How does a small protein grip a surface where acids and bases lie side by side with exposed aromatic rings? The target, a ParB/Sulfiredoxin domain-containing protein, poses this problem to a helical minibinder, which must cover greasy patches while finding suitable neighbours for the charges around them. Every gain or loss in binding described here is a computer model's assessment of a predicted structure, and neither structures nor outcomes have been measured.

The target sequence is: MEEEDNSLLDLRPVLIHIDCLKEHEECDPDYLEELLEKIVKDGELKRPIIVDSRTMIILDGHHRFLCIKKLGKRYIPAYLIDYSRPEIEVCSWNNTETITKEMVIEAALTGKKFPPKSTKHMVKIGGELYHITYIEKEHPYPLHAIP

The starting binder is: QLAYLGAKTRKEQREFLKNLLRGLRERYESGEISAKEAREIMYDIYRIAVSYGFPIEQQVDIVMEVFPGADREAVRALLEELFEEYARE

Here is the predicted structure of the unmutated complex.
């Protein structure tokens, strides 16, 4: 029997205090307003964000994070993953730049963030490479259930 | 809704997606919904396909089974747009 830990496929969200989280990428302010209106209309946050468990760096979901913050919430639902895992990879959306995990961590720690839509996080599962949204399962939180 | 969670096998998952697409096709072709409304429903179906873990080429195949008269490259382009929208959130 194979006892592989496939925790990336079976994530459960936790509520994380927004002040613990670090951004590594700038947002698009026009899109942020669009997304905020959608979240308010929905009355819920449909997808928890992805956060590195070691550094609290947001790996995916900067716009969702900023929307929840703008709504005055103190917490956000998040999937915690270990960014050091080799199954997690990062590249550039435009494919002409090299972006490494070390560059992402440095951006977050120094505050010298990447421009919007720069970092593209991927996950390798069963020998195939997927965008991180593959493990970012929908788990709706009504806004009133987010403190 | 959450009914998609009951489909456990790849075969069941493909059939569930095809049933959703058939419902979309019937509503769109009858004029019940606009092209914009159809795209919104397609986005909802796309989110389920992502939850099942279907790669884009398999998603294209599934859509083509329900919309055989569609242009395959247009279907792929639509799915790529939906991916970018989903990834942007």
């Amino acid at each position: 029997m194979e006892e592989e830990d496939n925790s990336l496929l079976d994530l459960r969200p936790v509520l994380i205090h927004i002040d613990c989280l670090k951004e590594h990428e700038e947002c698009d302010p026009d899109y942020l307003e669009e997304l905020l209106e959608k979240i308010v209309k929905d009355g819920e946050l449909k997808r928890p964000i992805i956060v590195d468990s070691r550094t609290m760096i947001i790996l995916d979901g900067h716009h969702r994070f900023l929307c929840i913050k703008k709504l005055g919430k103190r917490y956000i639902p998040a999937y915690l993953i270990d960014y050091s895992r080799p199954e997690i990879e990062v590249c550039s959306w435009n494919n002409t730049e090299t972006i490494t995990k070390e560059m992402v961590i440095e951006a977050a720690l120094t505050g010298k963030k990447f421009p919007p839509k720069s970092t593209k996080h991927m996950v390798k599962i069963g020998g195939e490479l997927y965008h991180i949204t593959y493990i970012e399962k929908e788990h709706p939180y009504p806004l009133h259930a987010i403190p | 809704q959450l009914a998609y969670l009951g489909a456990k096998t790849r075969k069941e998952q493909r059939e569930f997606l095809k049933n959703l697409l058939r419902g979309l096709r019937e509503r769109y072709e009858s004029g019940e919904i606009s092209a914009k409304e159809a795209r919104e429903i397609m986005y909802d179906i796309y989110r389920i396909a992502v939850s099942y873990g279907f790669p884009i080429e398999q998603q294209v195949d599934i859509v083509m089974e329900v919309f055989p008269g569609a242009d395959r490259e247009a279907v792929r382009a639509l799915l790529e747009e939906l991916f970018e929208e989903y990834a942007r959130e």

Each mutant carries one change and is compared with the parent sequence, meaning the best design so far. Both chains have an arginine at position 47, so ownership matters.

What happens with R47W, in the binder's second helix? The binder's Arg47 forms a salt bridge with target Glu138, but also sits near the like charge of target Lys46.

Result: Predicted affinity falls sharply, and the model cannot place the mutant on the target with confidence. Losing the salt bridge and adding a bulky ring probably outweigh any relief from repulsion. Arginine stays.

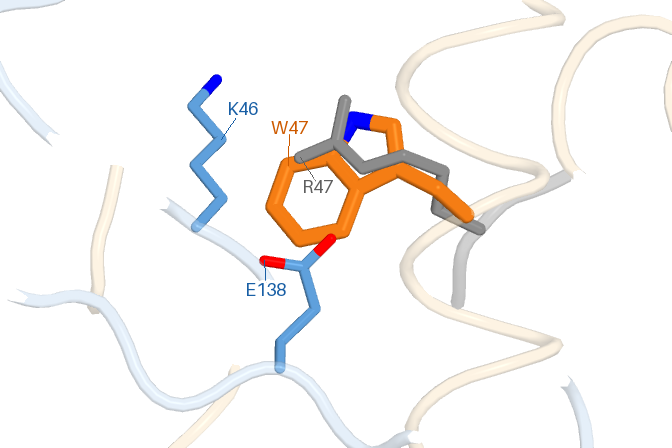
R47W near target Lys46 and Glu138, with the old side chain gray, the new one orange and target residues blue. Throughout, dashed lines are the polar contacts of just the one model drawn; a bond that most other predictions lack is treated as absent in the text.

How does an acid fare in the fourth helix, with F83E? The binder's Phe83 rests against target Trp93 and His131.

Result: Predicted binding is weaker, so the change is dropped. Glu83 only grazes target His131 and Tyr134, while binder Ala87 picks up contact with His131. A carboxylate is likely a poor substitute for a nonpolar ring against tryptophan.

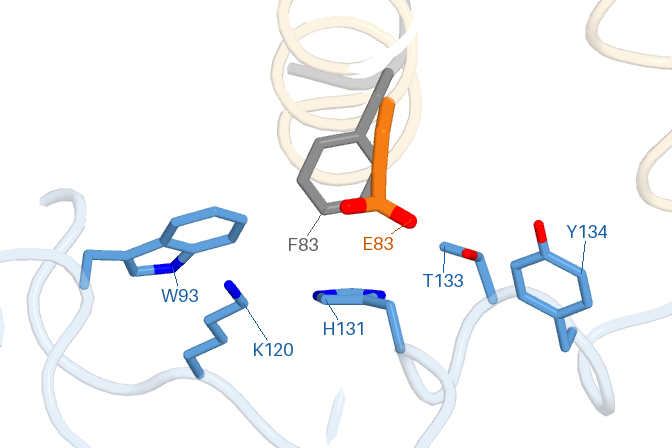
F83E with target Trp93, Lys120, His131, Thr133 and Tyr134.

What does a hydroxyl do one turn along the helix, in A87S? The binder's Ala87 also lies against target Trp93.

Result: Predicted affinity is essentially unchanged, and the parent keeps alanine. Serine maintains the Trp93 contact, presumably because it is nearly as small.

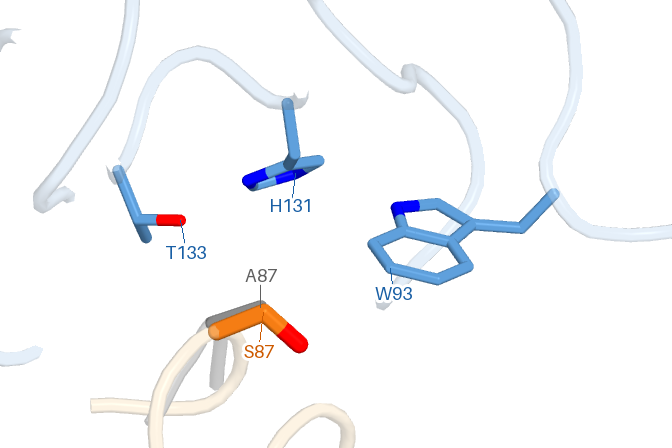
A87S with target Trp93, His131 and Thr133.

What about a larger aromatic, F83W? Tryptophan replaces the binder phenyl ring that touches target Trp93 and His131.

Result: This mutant comes out far behind in the prediction and is discarded. No reliable bound arrangement emerges, so any explanation is tentative, but the double ring may be too large for the space.

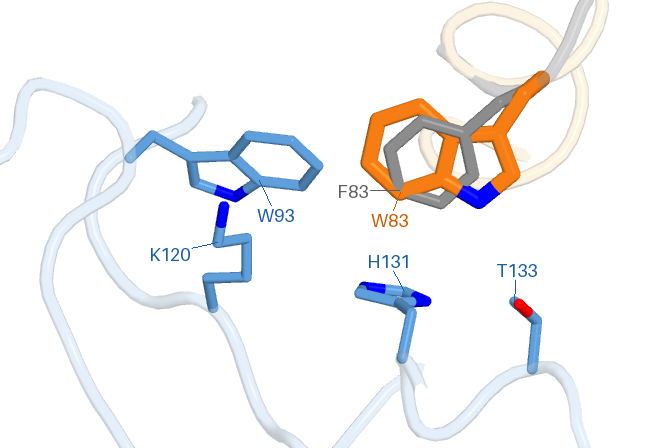
F83W with target Trp93, Lys120, His131 and Thr133.

And a neutral, polar side chain, F83N? A short amide takes the place of binder Phe83 beside target Trp93 and His131.

Result: Predicted affinity is much lower, and the docking becomes uncertain. Asparagine offers little nonpolar surface and is a poor helix former, either of which could contribute. Phenylalanine remains.

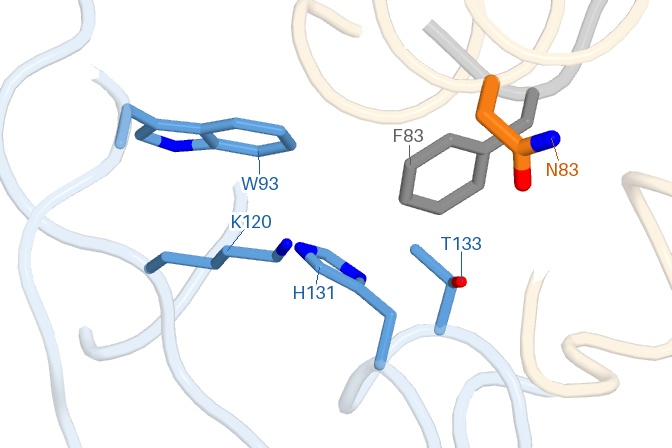
F83N beside target Trp93, Lys120, His131 and Thr133.

What if the side chain is trimmed to a methyl group? F83A removes the binder ring that meets target Trp93 and His131.

Result: The change is expected to reduce affinity and is not kept. Ala83 makes no lasting contact with the target. Because alanine suits helices and adds neither bulk nor charge, the loss points to the ring's own packing.

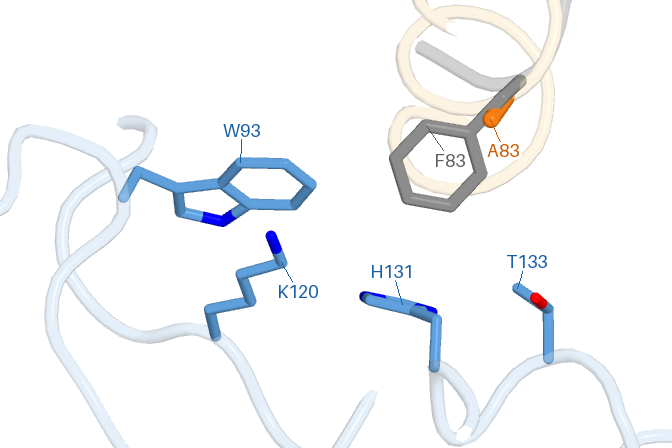
F83A and the surrounding target Trp93, Lys120, His131 and Thr133.

How does the binder's C-terminus respond to E89V? Its Glu89 leans on target Leu35, forms a salt bridge with target Arg47, and makes a backbone hydrogen bond to target Arg64.

Result: Predicted binding is far weaker, with no trustworthy model of the complex. Valine might seem a natural neighbour for leucine, but it cannot pair with arginine, and that pairing probably matters more. Glutamate is retained.

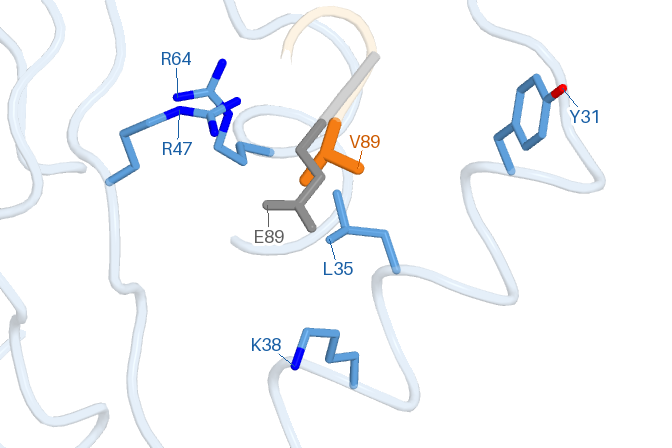
E89V with target Tyr31, Leu35, Lys38, Arg47 and Arg64.

What does a ring of similar size bring, in F83H? Histidine replaces binder Phe83 against target Trp93 and His131.

Result: Predicted affinity drops steeply, the binder's placement is in doubt, and the change is rejected. Imidazole is flat but polar. Taken together, the variants suggest that this spot needs both the size and the nonpolar character of phenylalanine.

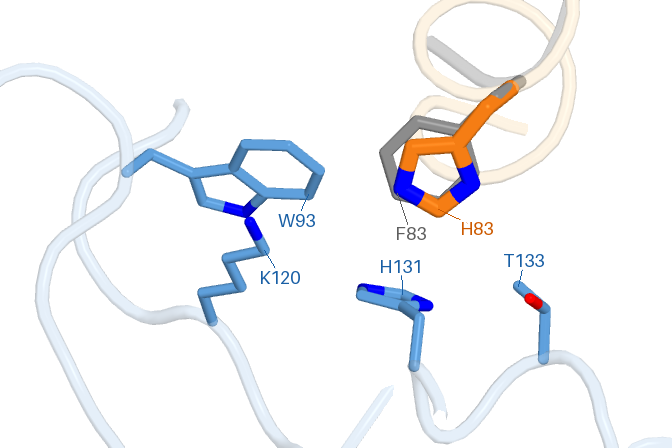
F83H among target Trp93, Lys120, His131 and Thr133.

What follows from more hydrophobic bulk, A87L? So far, the small methyl group of binder Ala87 has supplied this position's contact with target Trp93.

Result: The mutant falls well behind in the prediction, and the model finds no convincing way to dock it. Since serine is tolerated, crowding is the likely cause. Alanine stays.

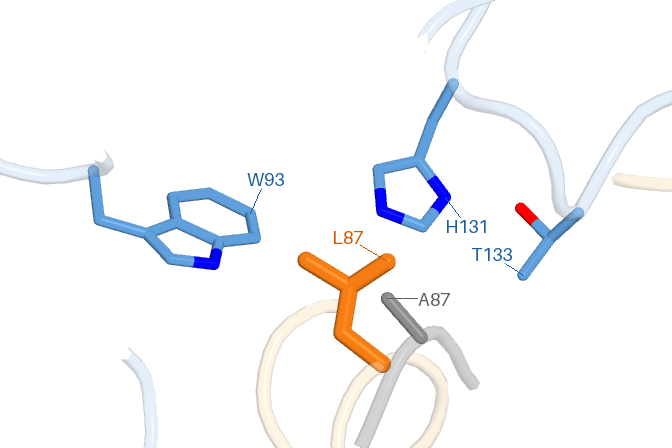
A87L beside target Trp93, His131 and Thr133.

What does P55S do in the loop after the second helix? The binder's Pro55 has no persistent contact with the target.

Result: Predicted affinity rises, and this mutant becomes the parent sequence. Ser55 brushes target Tyr130 and Tyr134. Such light contact hardly explains the gain, though removing proline's backbone restraint may let the loop settle more comfortably.

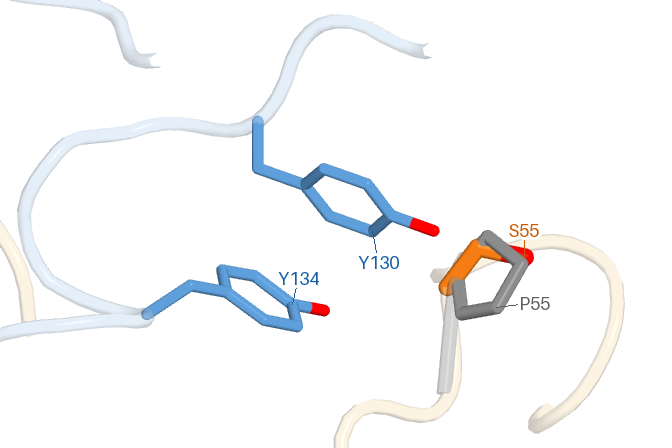
P55S with target Tyr130 and Tyr134.

How does F83E behave now that the binder carries Ser55? Its Phe83 still nestles against target Trp93 and His131.

Result: Predicted affinity is again lower, and phenylalanine stays. Glu83 now lies against His131. Elsewhere, binder Gln59 gains a hydrogen bond to target Tyr134, and binder Glu84 gains packing against target Trp93 and Lys117. These additions apparently cannot make up for the missing ring.

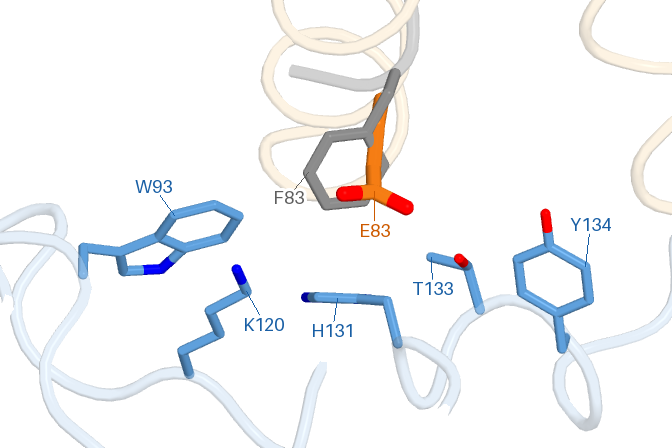
F83E with target Trp93, Lys120, His131, Thr133 and Tyr134.

What comes of reversing a charge with D44K? The binder's Asp44, in the second helix, does not consistently touch the target.

Result: Predicted binding is stronger, so Lys44 joins Ser55 in the parent sequence. The lysine has no regular partner on the target either, leaving the gain unexplained by contacts. Longer-range electrostatics or lysine's greater liking for helices could be responsible.

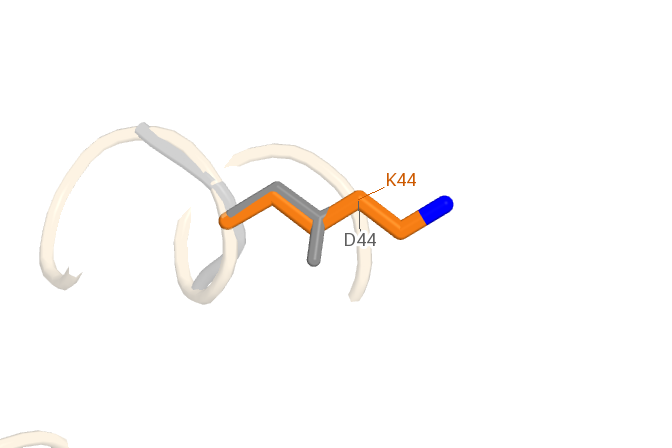
D44K, with no target residue near enough to be drawn.

What is the effect of removing a hydroxyl, Y86F? In the fourth helix, binder Tyr86 presses against target Arg47 and Thr133, makes a backbone hydrogen bond to that arginine, and hydrogen-bonds to target Glu138.

Result: Predicted affinity falls, and tyrosine is kept. Phe86 preserves the packing and the backbone bond but loses the bond to Glu138. This clean comparison suggests that the hydroxyl contributes by donating to the carboxylate.

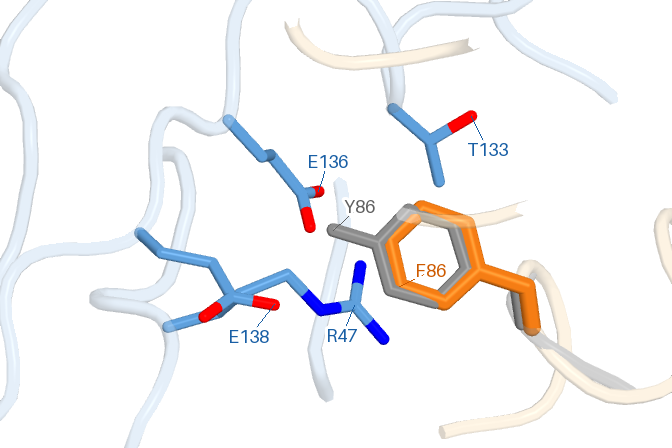
Y86F with target Arg47, Thr133, Glu136 and Glu138.

What about exchanging a hydroxyl for an amide, S51N? In the current parent, binder Ser51 in the second helix makes only glancing contact with target Lys137.

Result: The change is expected to enhance affinity and is carried forward. Asn51 makes a backbone hydrogen bond to Lys137, hydrogen-bonds to the main chain of target Glu138, and rests against that residue. The amide seems to have the reach and polarity to engage this target loop.

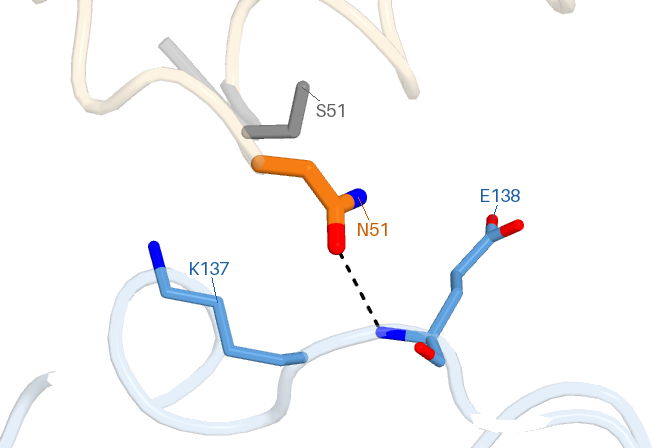
S51N with target Lys137 and Glu138.

How does the binder's loop take to a positive charge, F54R? Its Phe54 meets target Tyr134 through a backbone hydrogen bond.

Result: The mutant comes out behind in the prediction and is set aside. Arg54 keeps the same bond, so the contacts do not account for the loss. Perhaps the phenyl ring helps support the binder's own structure.

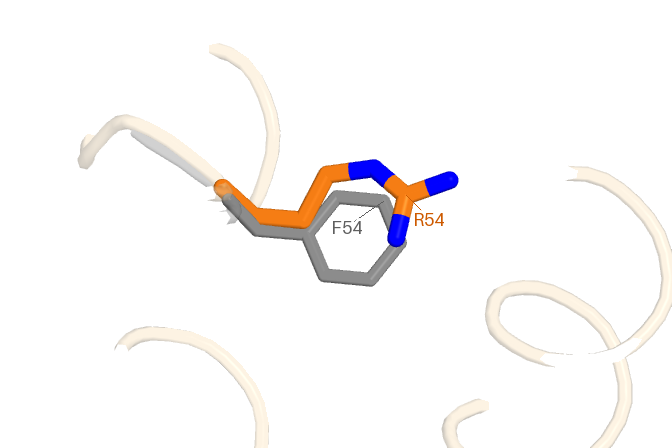
F54R, with no target residue close enough to appear.

What happens when an acid is shortened, as in E40D? The binder's Glu40, in the second helix, has no stable partner on the target.

Result: Predicted binding is about the same, and the parent is unchanged. Asp40 likewise stays clear of the target, as might be expected of a conservative change outside the contact surface.

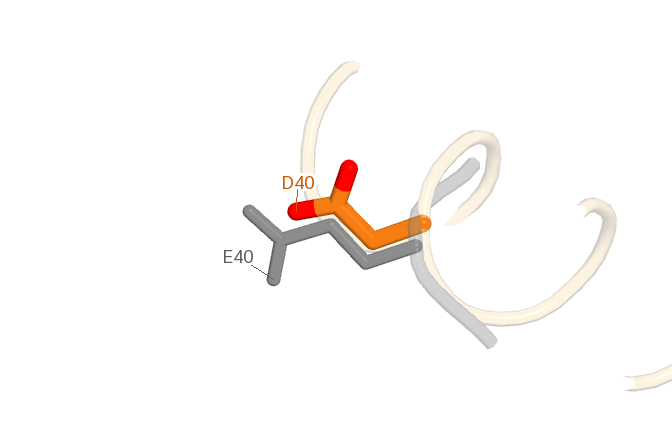
E40D, with no target residue within drawing range.

What does an acid do at position 51, with N51E? The binder's Asn51 hydrogen-bonds with target Lys137 and Glu138 and lies against the latter.

Result: Predicted affinity is far lower, and the model no longer settles on a dependable complex. Glutamate is longer, lacks the amide's hydrogen-bond donor, and may be repelled by Glu138 despite the neighbouring lysine. Asparagine remains.

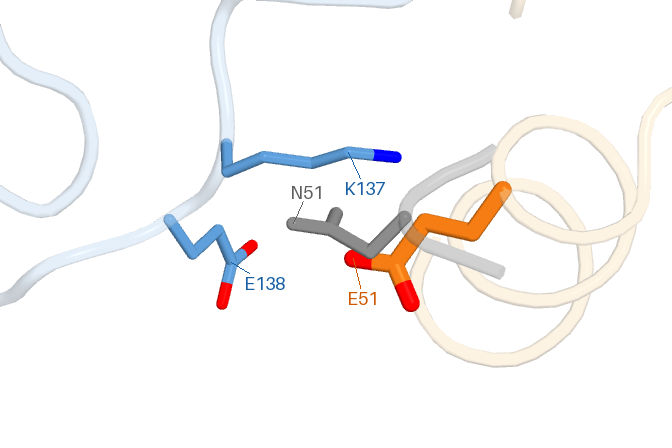
N51E beside target Lys137 and Glu138.

What about removing a charge in another loop, D71S? The binder's Asp71 makes no sustained contact with the target.

Result: Predicted affinity holds level, so the change is not adopted. Ser71 does not engage the target either, suggesting that this charge matters little to the interface.

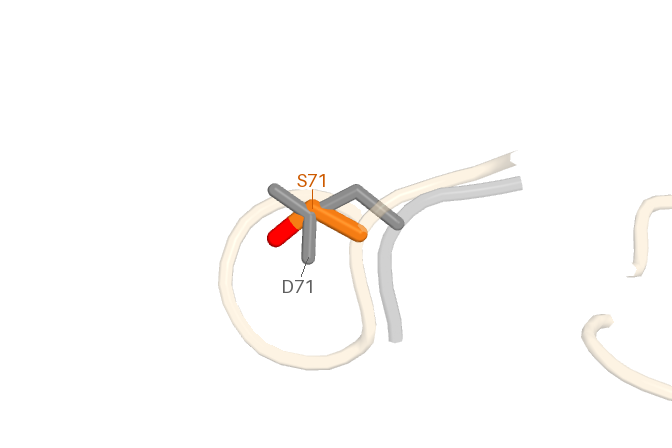
D71S, with no target residue nearby to draw.

The best design overall combines P55S, D44K and S51N. Its predicted binding is far stronger than that of the starting binder, and its interface is modelled with confidence.

Its sequence is: QLAYLGAKTRKEQREFLKNLLRGLRERYESGEISAKEAREIMYKIYRIAVNYGFSIEQQVDIVMEVFPGADREAVRALLEELFEEYARE

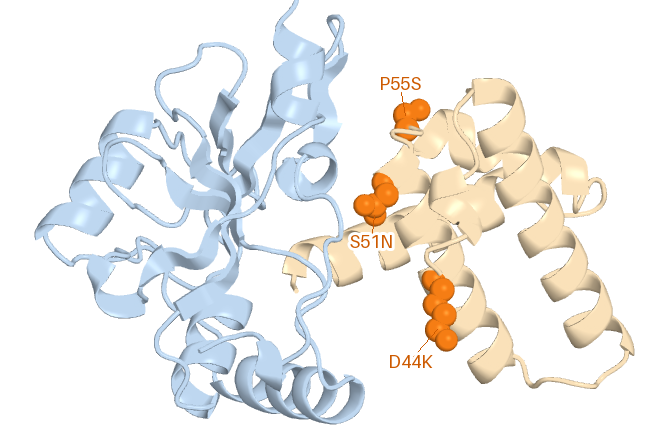
The whole final complex, with the target pale blue, the binder pale orange and the side chains that differ from the start as orange spheres.

So what does this target want from a binder? Against target Trp93 and His131, the predictions favor phenylalanine at binder position 83, with a small residue, alanine or serine, at 87 beside the tryptophan. Around target Glu138 they favor hydrogen-bond donors: arginine at binder position 47 for the salt bridge, tyrosine at 86 for its hydroxyl, and asparagine at 51 to reach the target's main chain. Target Arg47 is best met by keeping the binder's terminal Glu89.

The modelled interface also includes salt bridges from binder Glu84 to target Lys117 and from binder Arg88 to target Asp28, along with binder Val50 against target Tyr134, though no mutant tests these. The predictions further favor Lys44, Phe54 and Ser55 in the binder for reasons the contacts leave unclear, and are indifferent to the changes tried at 40 and 71.

They argue against making position 83 larger, smaller or more polar, adding bulk at 87, putting an acid at 51, removing the hydroxyl at 86, or trading the charged residues at 47 and 89 for hydrophobic ones.